Designing a minibinder against elongation factor P

The target is elongation factor P from Sphingomonadales.

Target sequence: MPILVAAVCLAAPAPALSQSGAPLTTLPVGRYQCSLPGDAGGAAWVPIEELRFSIKNASRYLSPQGDGTYLMRGKELVFTRGPLKDQRFQRMGTSILRKIGVDGSLSRLRCVRTGPLQ

Starting binder sequence: QLLREEMATIQLSFVKKAKGKSKKERKKLRKEYYSDLTKEERKELRKNGKEIYKEYKPQYEKVMGDEGEELEEDVELLMQ

The two are predicted to dock like this:
């Protein structure tokens, strides 16, 4: 009877210390508007007025309900202070974002840059 | 820590905008950035800004290129 030697797959320890998070970046400065897809036969996009915001220099944003800060880590935007705190978005293009739902999935809600700061 | 990442983003944003500018233009930019800082941000940059700069310096060097020493001096002045 042959003896099977169990191959113990040793987990490589210690990769995590040098793991870089996604690099810090900034969003393009400007005004952003958010919308959901419309119904068939209606408008292609339906605006969500309360989710508009402007991106300023550094990590600052302004919204109708007040200002705050954000971080961009790689392609993930998170609002860290202010009225939009804890909302998360994934950057899909230079000036296009999709909201990340509380369950981590991408929502159909989309925000796009519509113009420069006024 | 979110505060540290926010301060690093200020430094990165400044370096990106300052690269290629004249000494006079960089001084004006430092004044603009400083005037936009909150009291909490000014305190954090004075207390920990150099340590934060060291931590993120490899990322800033990709932007700074051969201007690294000049821009590092400007960041230090921003944090005064």
């Amino acid at each position: 009877m042959p003896i099977l030697v169990a191959a113990v797959c040793l987990a490589a320890p210690a990769p995590a210390l040098s793991q870089s998070g996604a690099p810090l970046t900034t969003l393009p400065v400007g005004r952003y508007q958010c919308s959901l897809p419309g119904d068939a036969g209606g408008a292609a996009w339906v605006p969500i007025e309360e989710l508009r915001f402007s991106i300023k220099n550094a990590s600052r944003y302004l919204s109708p309900q007040g200002d705050g800060t954000y971080l961009m880590r790689g392609k993930e935007l998170v609002f860290t202070r202010g009225p939009l705190k804890d909302q998360r978005f994934q950057r899909m293009g230079t000036s296009i974002l999709r909201k990340i739902g509380v369950d981590g999935s991408l929502s159909r809600l989309r925000c796009v840059r519509t113009g420069p700061l006024q | 820590q979110l505060l540290r990442e926010e301060m690093a983003t200020i430094q990165l944003s400044f370096v990106k905008k300052a690269k290629g500018k004249s000494k006079k233009e960089r001084k004006k930019l430092r004044k603009e950035y400083y005037s936009d800082l909150t009291k909490e941000e000014r305190k954090e940059l004075r207390k920990n800004g150099k340590e934060i700069y060291k931590e993120y310096k490899p990322q800033y060097e990709k932007v700074m290129g051969d201007e690294g020493e000049e821009l590092e001096e400007d960041v230090e002045l921003l944090m005064q």

Every structure and effect described here comes from computational prediction rather than measurement.

1. Predicted binding after the edit M to I at position 79 remains comparable to that of the starting design. This position lies in the binder's helix 4, and neither side chain keeps up any contact with the target. The starting design stays the incumbent, the best design so far.

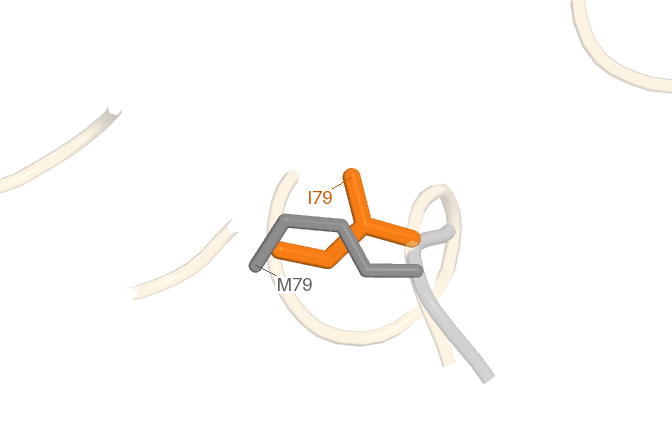
M to I at binder position 79, with the old side chain gray and the new one orange; target residues, blue in other close-ups, are too distant to be drawn. The close-ups each come from a single predicted structure, whose polar contacts are dashed; only those that persist from model to model count as bonds in the text.

2. Consider S to N at position 13, which is predicted to worsen binding. In helix 1, S13 rests against target A58 and hydrogen-bonds to its backbone. The mutant cannot be placed on the target with confidence. Asparagine can also donate a hydrogen bond, but it is probably too large for so close an approach to the main chain.

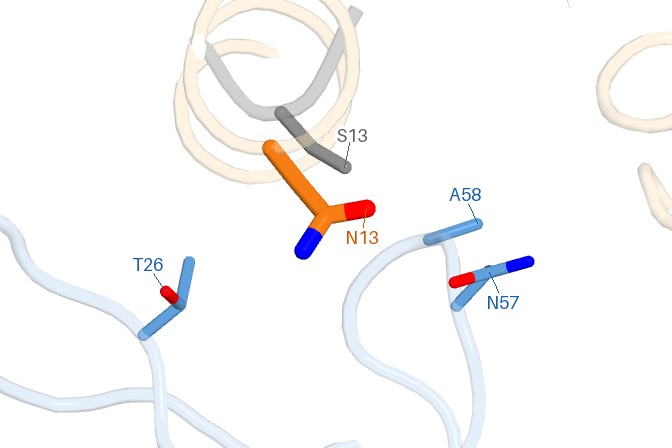
S to N at binder position 13, with target T26, N57 and A58.

3. Changing E to K at position 5, A to I at position 8 and Y to V at position 56 hurts predicted binding badly. In helix 1, E5 lies against target L71 and forms a salt bridge with target R73. Binder A8 grazes target L24, which also supports Y56 from helix 3. No reliable pose emerges for the mutant. Putting lysine opposite arginine is an obvious suspect, although the three effects cannot be separated.

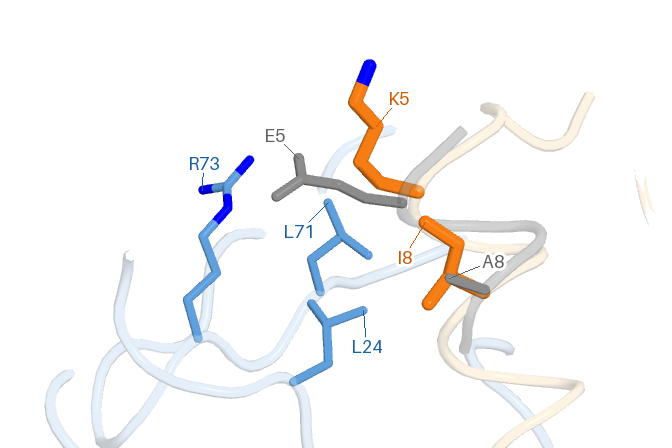
E to K at position 5 and A to I at position 8, overlaid on the incumbent's pose, with target L24, L71 and R73.

4. If you change L to I at position 2, L to Y at position 3 and A to F at position 8, expected binding goes down sharply. The original helix 1 residues make only glancing contacts: L2 with target L71 and R73, L3 with target R81, and A8 with target L24. The mutant's placement is uncertain. The new rings may crowd the interface, but no single edit can be blamed.

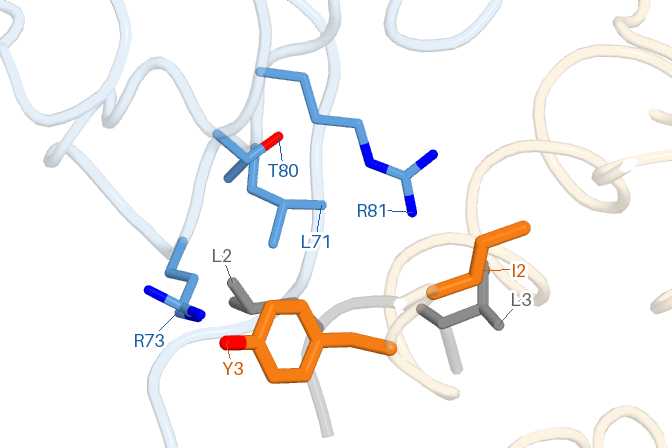
L to I at position 2 and L to Y at position 3, overlaid on the incumbent's pose, with target L71, R73, T80 and R81.

5. Modelled binding after L to K at position 12 deteriorates greatly. L12, in helix 1, makes a hydrophobic contact with target L24, and with lysine there is no convincing complex. The likely cost is pressing a charged group against a nonpolar surface that cannot replace the water around it.

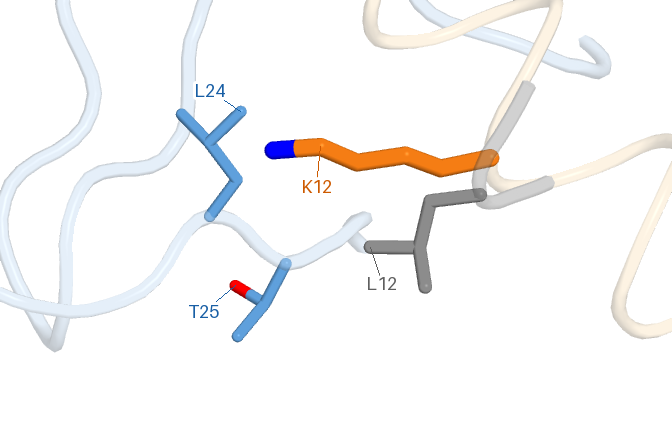
L to K at position 12, overlaid on the incumbent's pose, with target L24 and T25.

6. Consider Y to W at position 56, which leaves predicted binding about where it is. Tryptophan lies against target L24 from helix 3, as tyrosine does. This suggests that either aromatic face serves to cover the leucine, with little to gain from the larger ring. The incumbent keeps Y56.

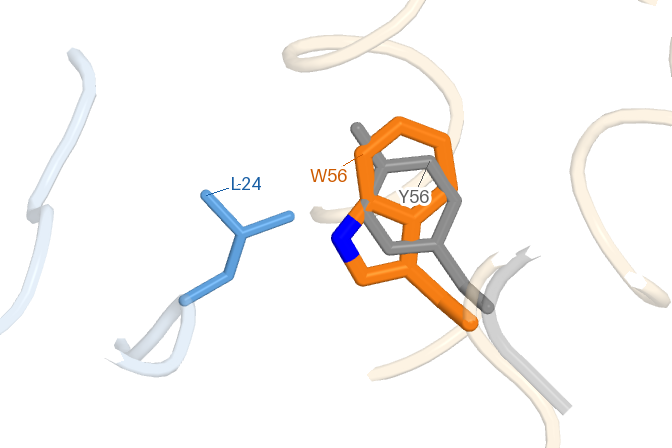
Y to W at binder position 56, with target L24.

7. The E to P edit at position 6 hurts computed binding severely. Binder E6 hydrogen-bonds to target T69 and T80, leans on target L71 and forms a salt bridge with target R81. The mutant has no dependable pose. Proline removes the carboxylate behind those polar contacts and may also distort helix 1.

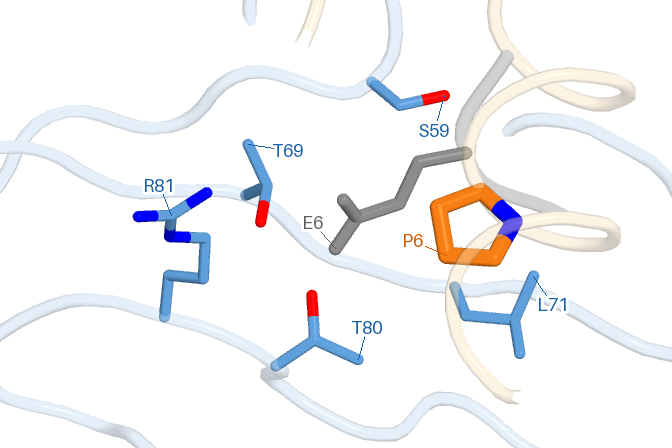
E to P at binder position 6, with target S59, T69, L71, T80 and R81.

8. If you change Y to K at position 34, predicted binding goes up. Neither residue at this helix 2 position holds a steady contact with the target, so the contacts do not explain the gain. This mutant becomes the incumbent, and K34 is carried forward.

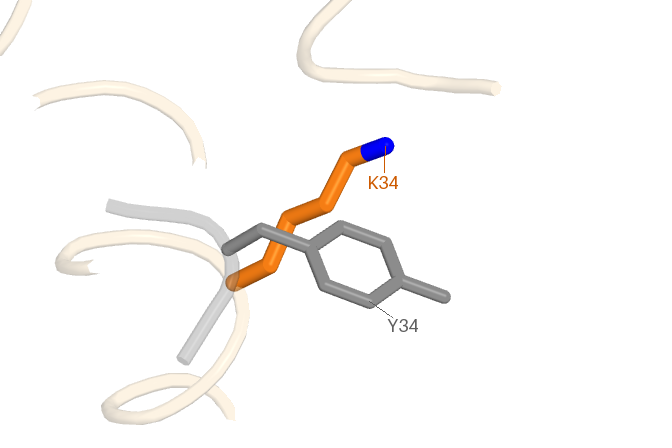
Y to K at binder position 34, with no target residue near enough to draw.

9. Predicted binding after Q to Y at position 11 deteriorates relative to the new incumbent. Neither side chain engages the target from this spot in helix 1. Elsewhere, binder Q59 gains packing against target L24, while binder S13 loses its hydrogen bond to the backbone of target A58. The ring may therefore act indirectly, by changing how the helix sits.

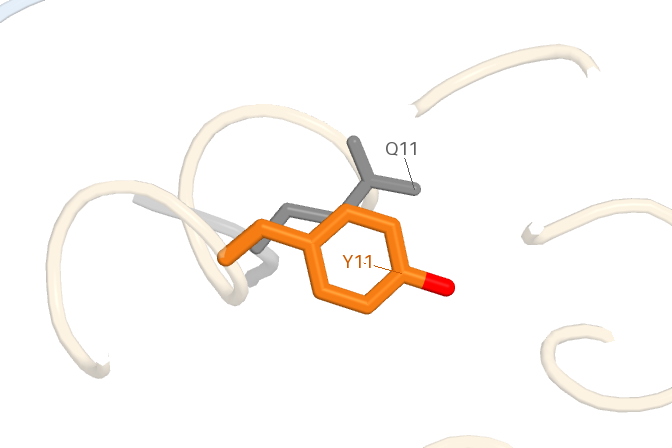
Q to Y at binder position 11, with no target residue within drawing range.

10. Consider E to H at position 55, which is expected to worsen binding. This helix 3 position has no persistent target contact before or after the edit. Losing the negative charge could matter, but the contacts themselves offer no explanation.

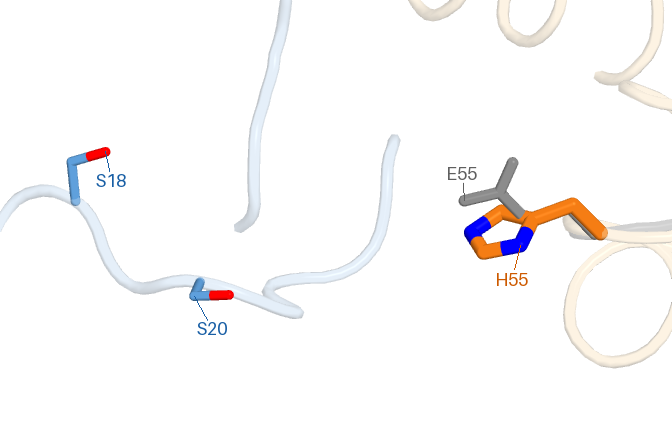
E to H at binder position 55, with target S18 and S20.

11. Changing L to A at position 2, L to R at position 12 and D to S at position 36 hurts modelled binding greatly. In the incumbent, L2 has no lasting contact, L12 sits against target L24 and T25, and the backbone of D36, in helix 2, hydrogen-bonds to target R60. The mutant cannot be positioned reliably. A charge at position 12 is the likeliest cause, given the lysine result, though the arginine is not tested alone.

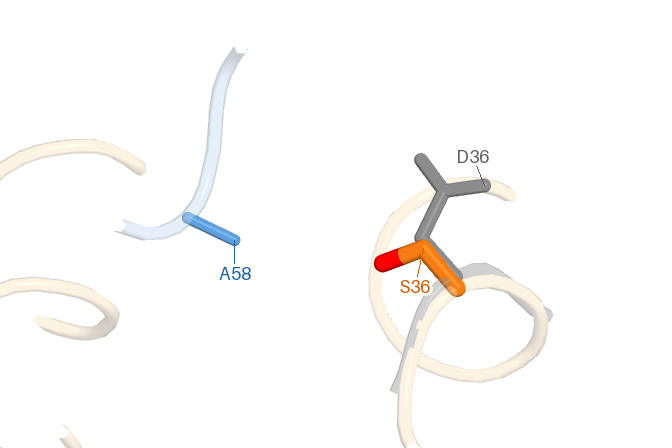
D to S at position 36, overlaid on the incumbent's pose, with target A58.

12. If you change E to R at position 41, E to Q at position 55 and Q to Y at position 59, all in helix 3, predicted binding falls steeply. Binder E41 forms a salt bridge with target R60, whereas R41 brings a like charge close to target R81. Binder Q59 rests on target P23 and hydrogen-bonds to the backbone of target L24, whereas Y59 lies on target L17. The new Q55 just brushes target A16.

The rest of the interface shifts too. Binder D36 gains a hydrogen bond to target N57 and binder L37 meets target A58, but binder L12 leaves target L24 and binder S13 loses its hydrogen bond. Repulsion and lost anchoring could both contribute.

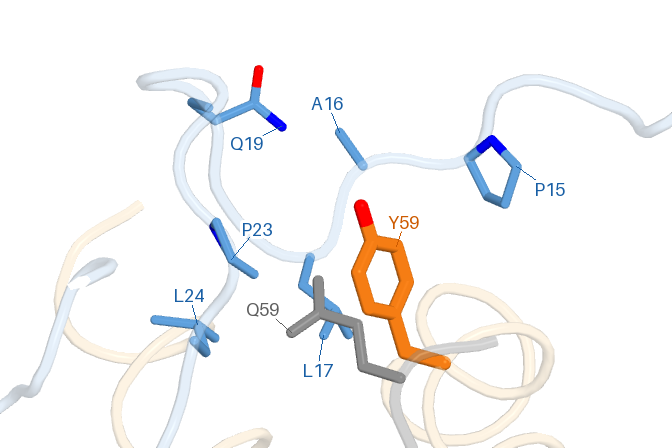
Q to Y at binder position 59, with target P15, A16, L17, Q19, P23 and L24.

13. Computed binding after E to Q at position 55 alone deteriorates, though less than in the preceding mutant. Neither residue makes steady contact with the target. Glutamine keeps roughly the shape of glutamate, so this result and the histidine one together suggest that the negative charge matters, perhaps within the binder or at long range.

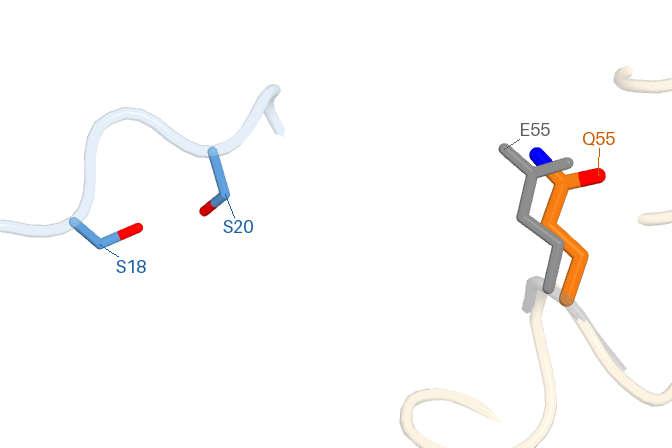
E to Q at binder position 55, with target S18 and S20.

14. Consider T to F at position 9, which is predicted to make binding far worse. T9 sits on the contact face of helix 1, against target S59, and the mutant yields no trustworthy pose. A phenyl ring probably cannot fit where the compact threonine meets this target loop.

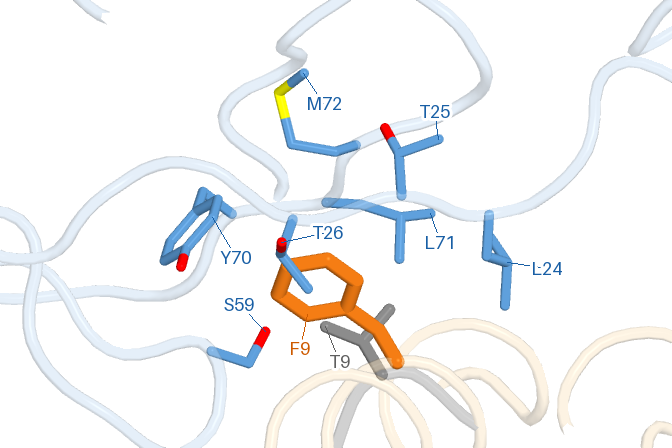
T to F at binder position 9, with target L24, T25, T26, S59, Y70, L71 and M72.

15. The L to D edit at position 3 hurts expected binding badly. Near the start of helix 1, L3 has no steady contact, while D3 only skims target R81. Binder S13 again loses its hydrogen bond to target A58. An acid near arginine would ordinarily look favorable, and the local contacts do not account for so large a loss.

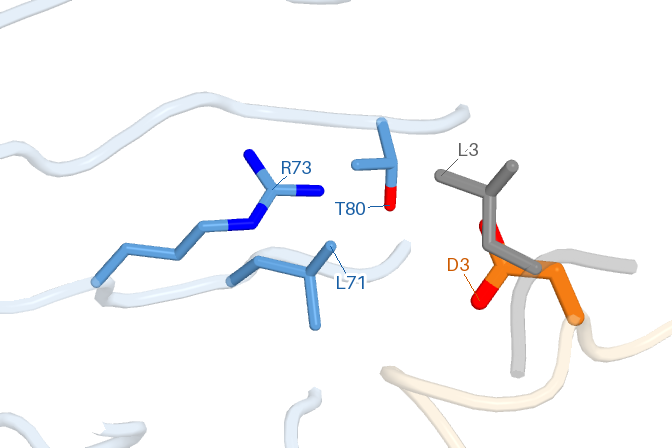
L to D at binder position 3, with target L71, R73 and T80.

16. If you change L to G at position 3, I to Y at position 10 and Y to F at position 56, predicted binding stays about level. Position 3 remains out of contact, Y10 in helix 1 takes over the packing on target A58, and F56 still covers target L24. Binder E6 loses its salt bridge to target R81, and binder Q59 its packing on target P23. Gains and losses may cancel here, and the incumbent stands.

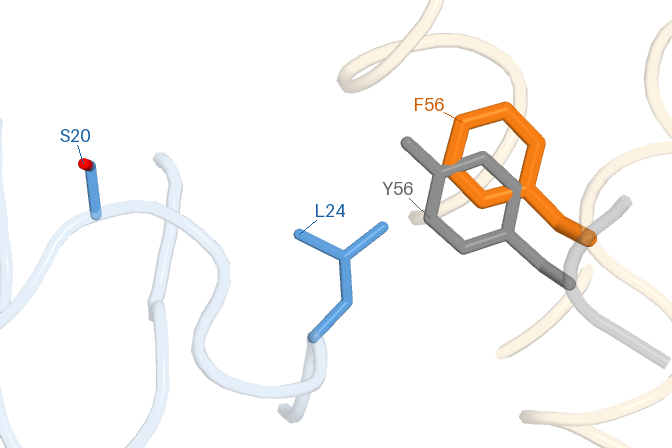
Y to F at binder position 56, with target S20 and L24.

17. Modelled binding after I to F at position 10, K to N at position 17 and K to R at position 54 improves. F10 rests on target A58, as I10 does, but offers a broader face. Further along helix 1, N17 hydrogen-bonds to target N57, which the incumbent's K17 scarcely reaches. Position 54, in helix 3, stays out of contact, and binder E41 gains a salt bridge with target R81. No edit can take the credit alone, and all three pass into the new incumbent.

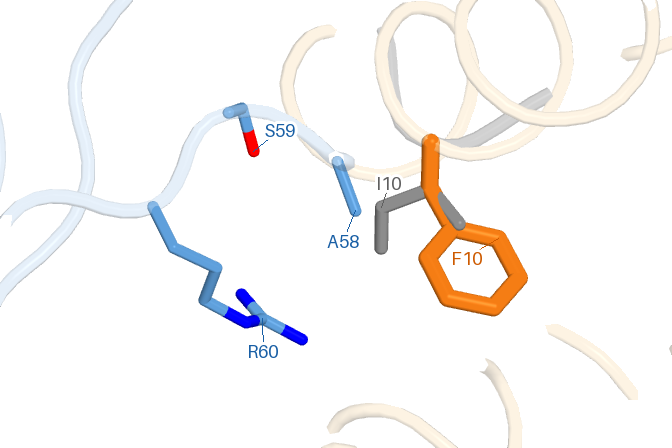
I to F at binder position 10, with target A58, S59 and R60.

18. Consider L to I at position 2, which is predicted to improve binding. Binder L2 only grazes target L71, R73 and T80, whereas I2 settles against T80. Branching nearer the backbone probably puts its nonpolar surface in a better place. This hints that the other edits caused the loss in mutant 4, although the background differs. The edit is kept.

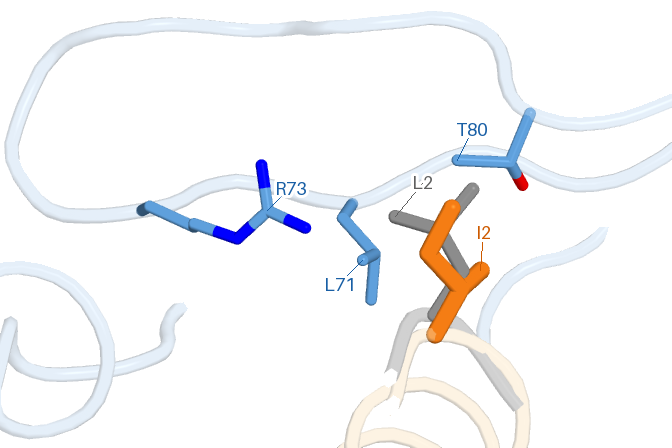
L to I at binder position 2, with target L71, R73 and T80.

Mutant 18 is the best design overall, with far better predicted binding than the start. It carries I2, F10, N17, K34 and R54.

Final binder sequence: QILREEMATFQLSFVKNAKGKSKKERKKLRKEYKSDLTKEERKELRKNGKEIYREYKPQYEKVMGDEGEELEEDVELLMQ

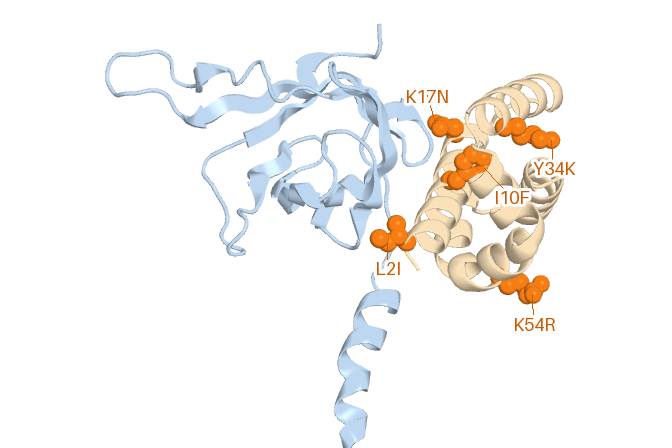
The final complex, with the target pale blue, the binder pale orange and the side chains that differ from the start as orange spheres.

The predictions favor a binder that meets the target's arginines with acids: E5 for target R73, E6 for target R81 (along with T69 and T80), and E41 for target R60 and R81. Binder D36 adds a salt bridge to target K56. Against target A58 and S59 they favor the small S13 and T9, with room for a ring at binder position 10. Nearby, binder Y33 lies on target N57 and A58, and binder N17 hydrogen-bonds to N57.

Along the target loop from P23 to T26, the preferred binder offers a hydrophobic L12, an aromatic residue at 56, and hydrogen bonds from K16 and Q59. The predictions also favor I2 against target T80, and K34 and E55 in the binder despite their lack of direct contacts. They argue against added bulk at binder positions 9 and 13, positive charge at 12, proline at 6 and aspartate at 3, and, on the weaker evidence of combined edits, against reversing the charge at 5 or 41.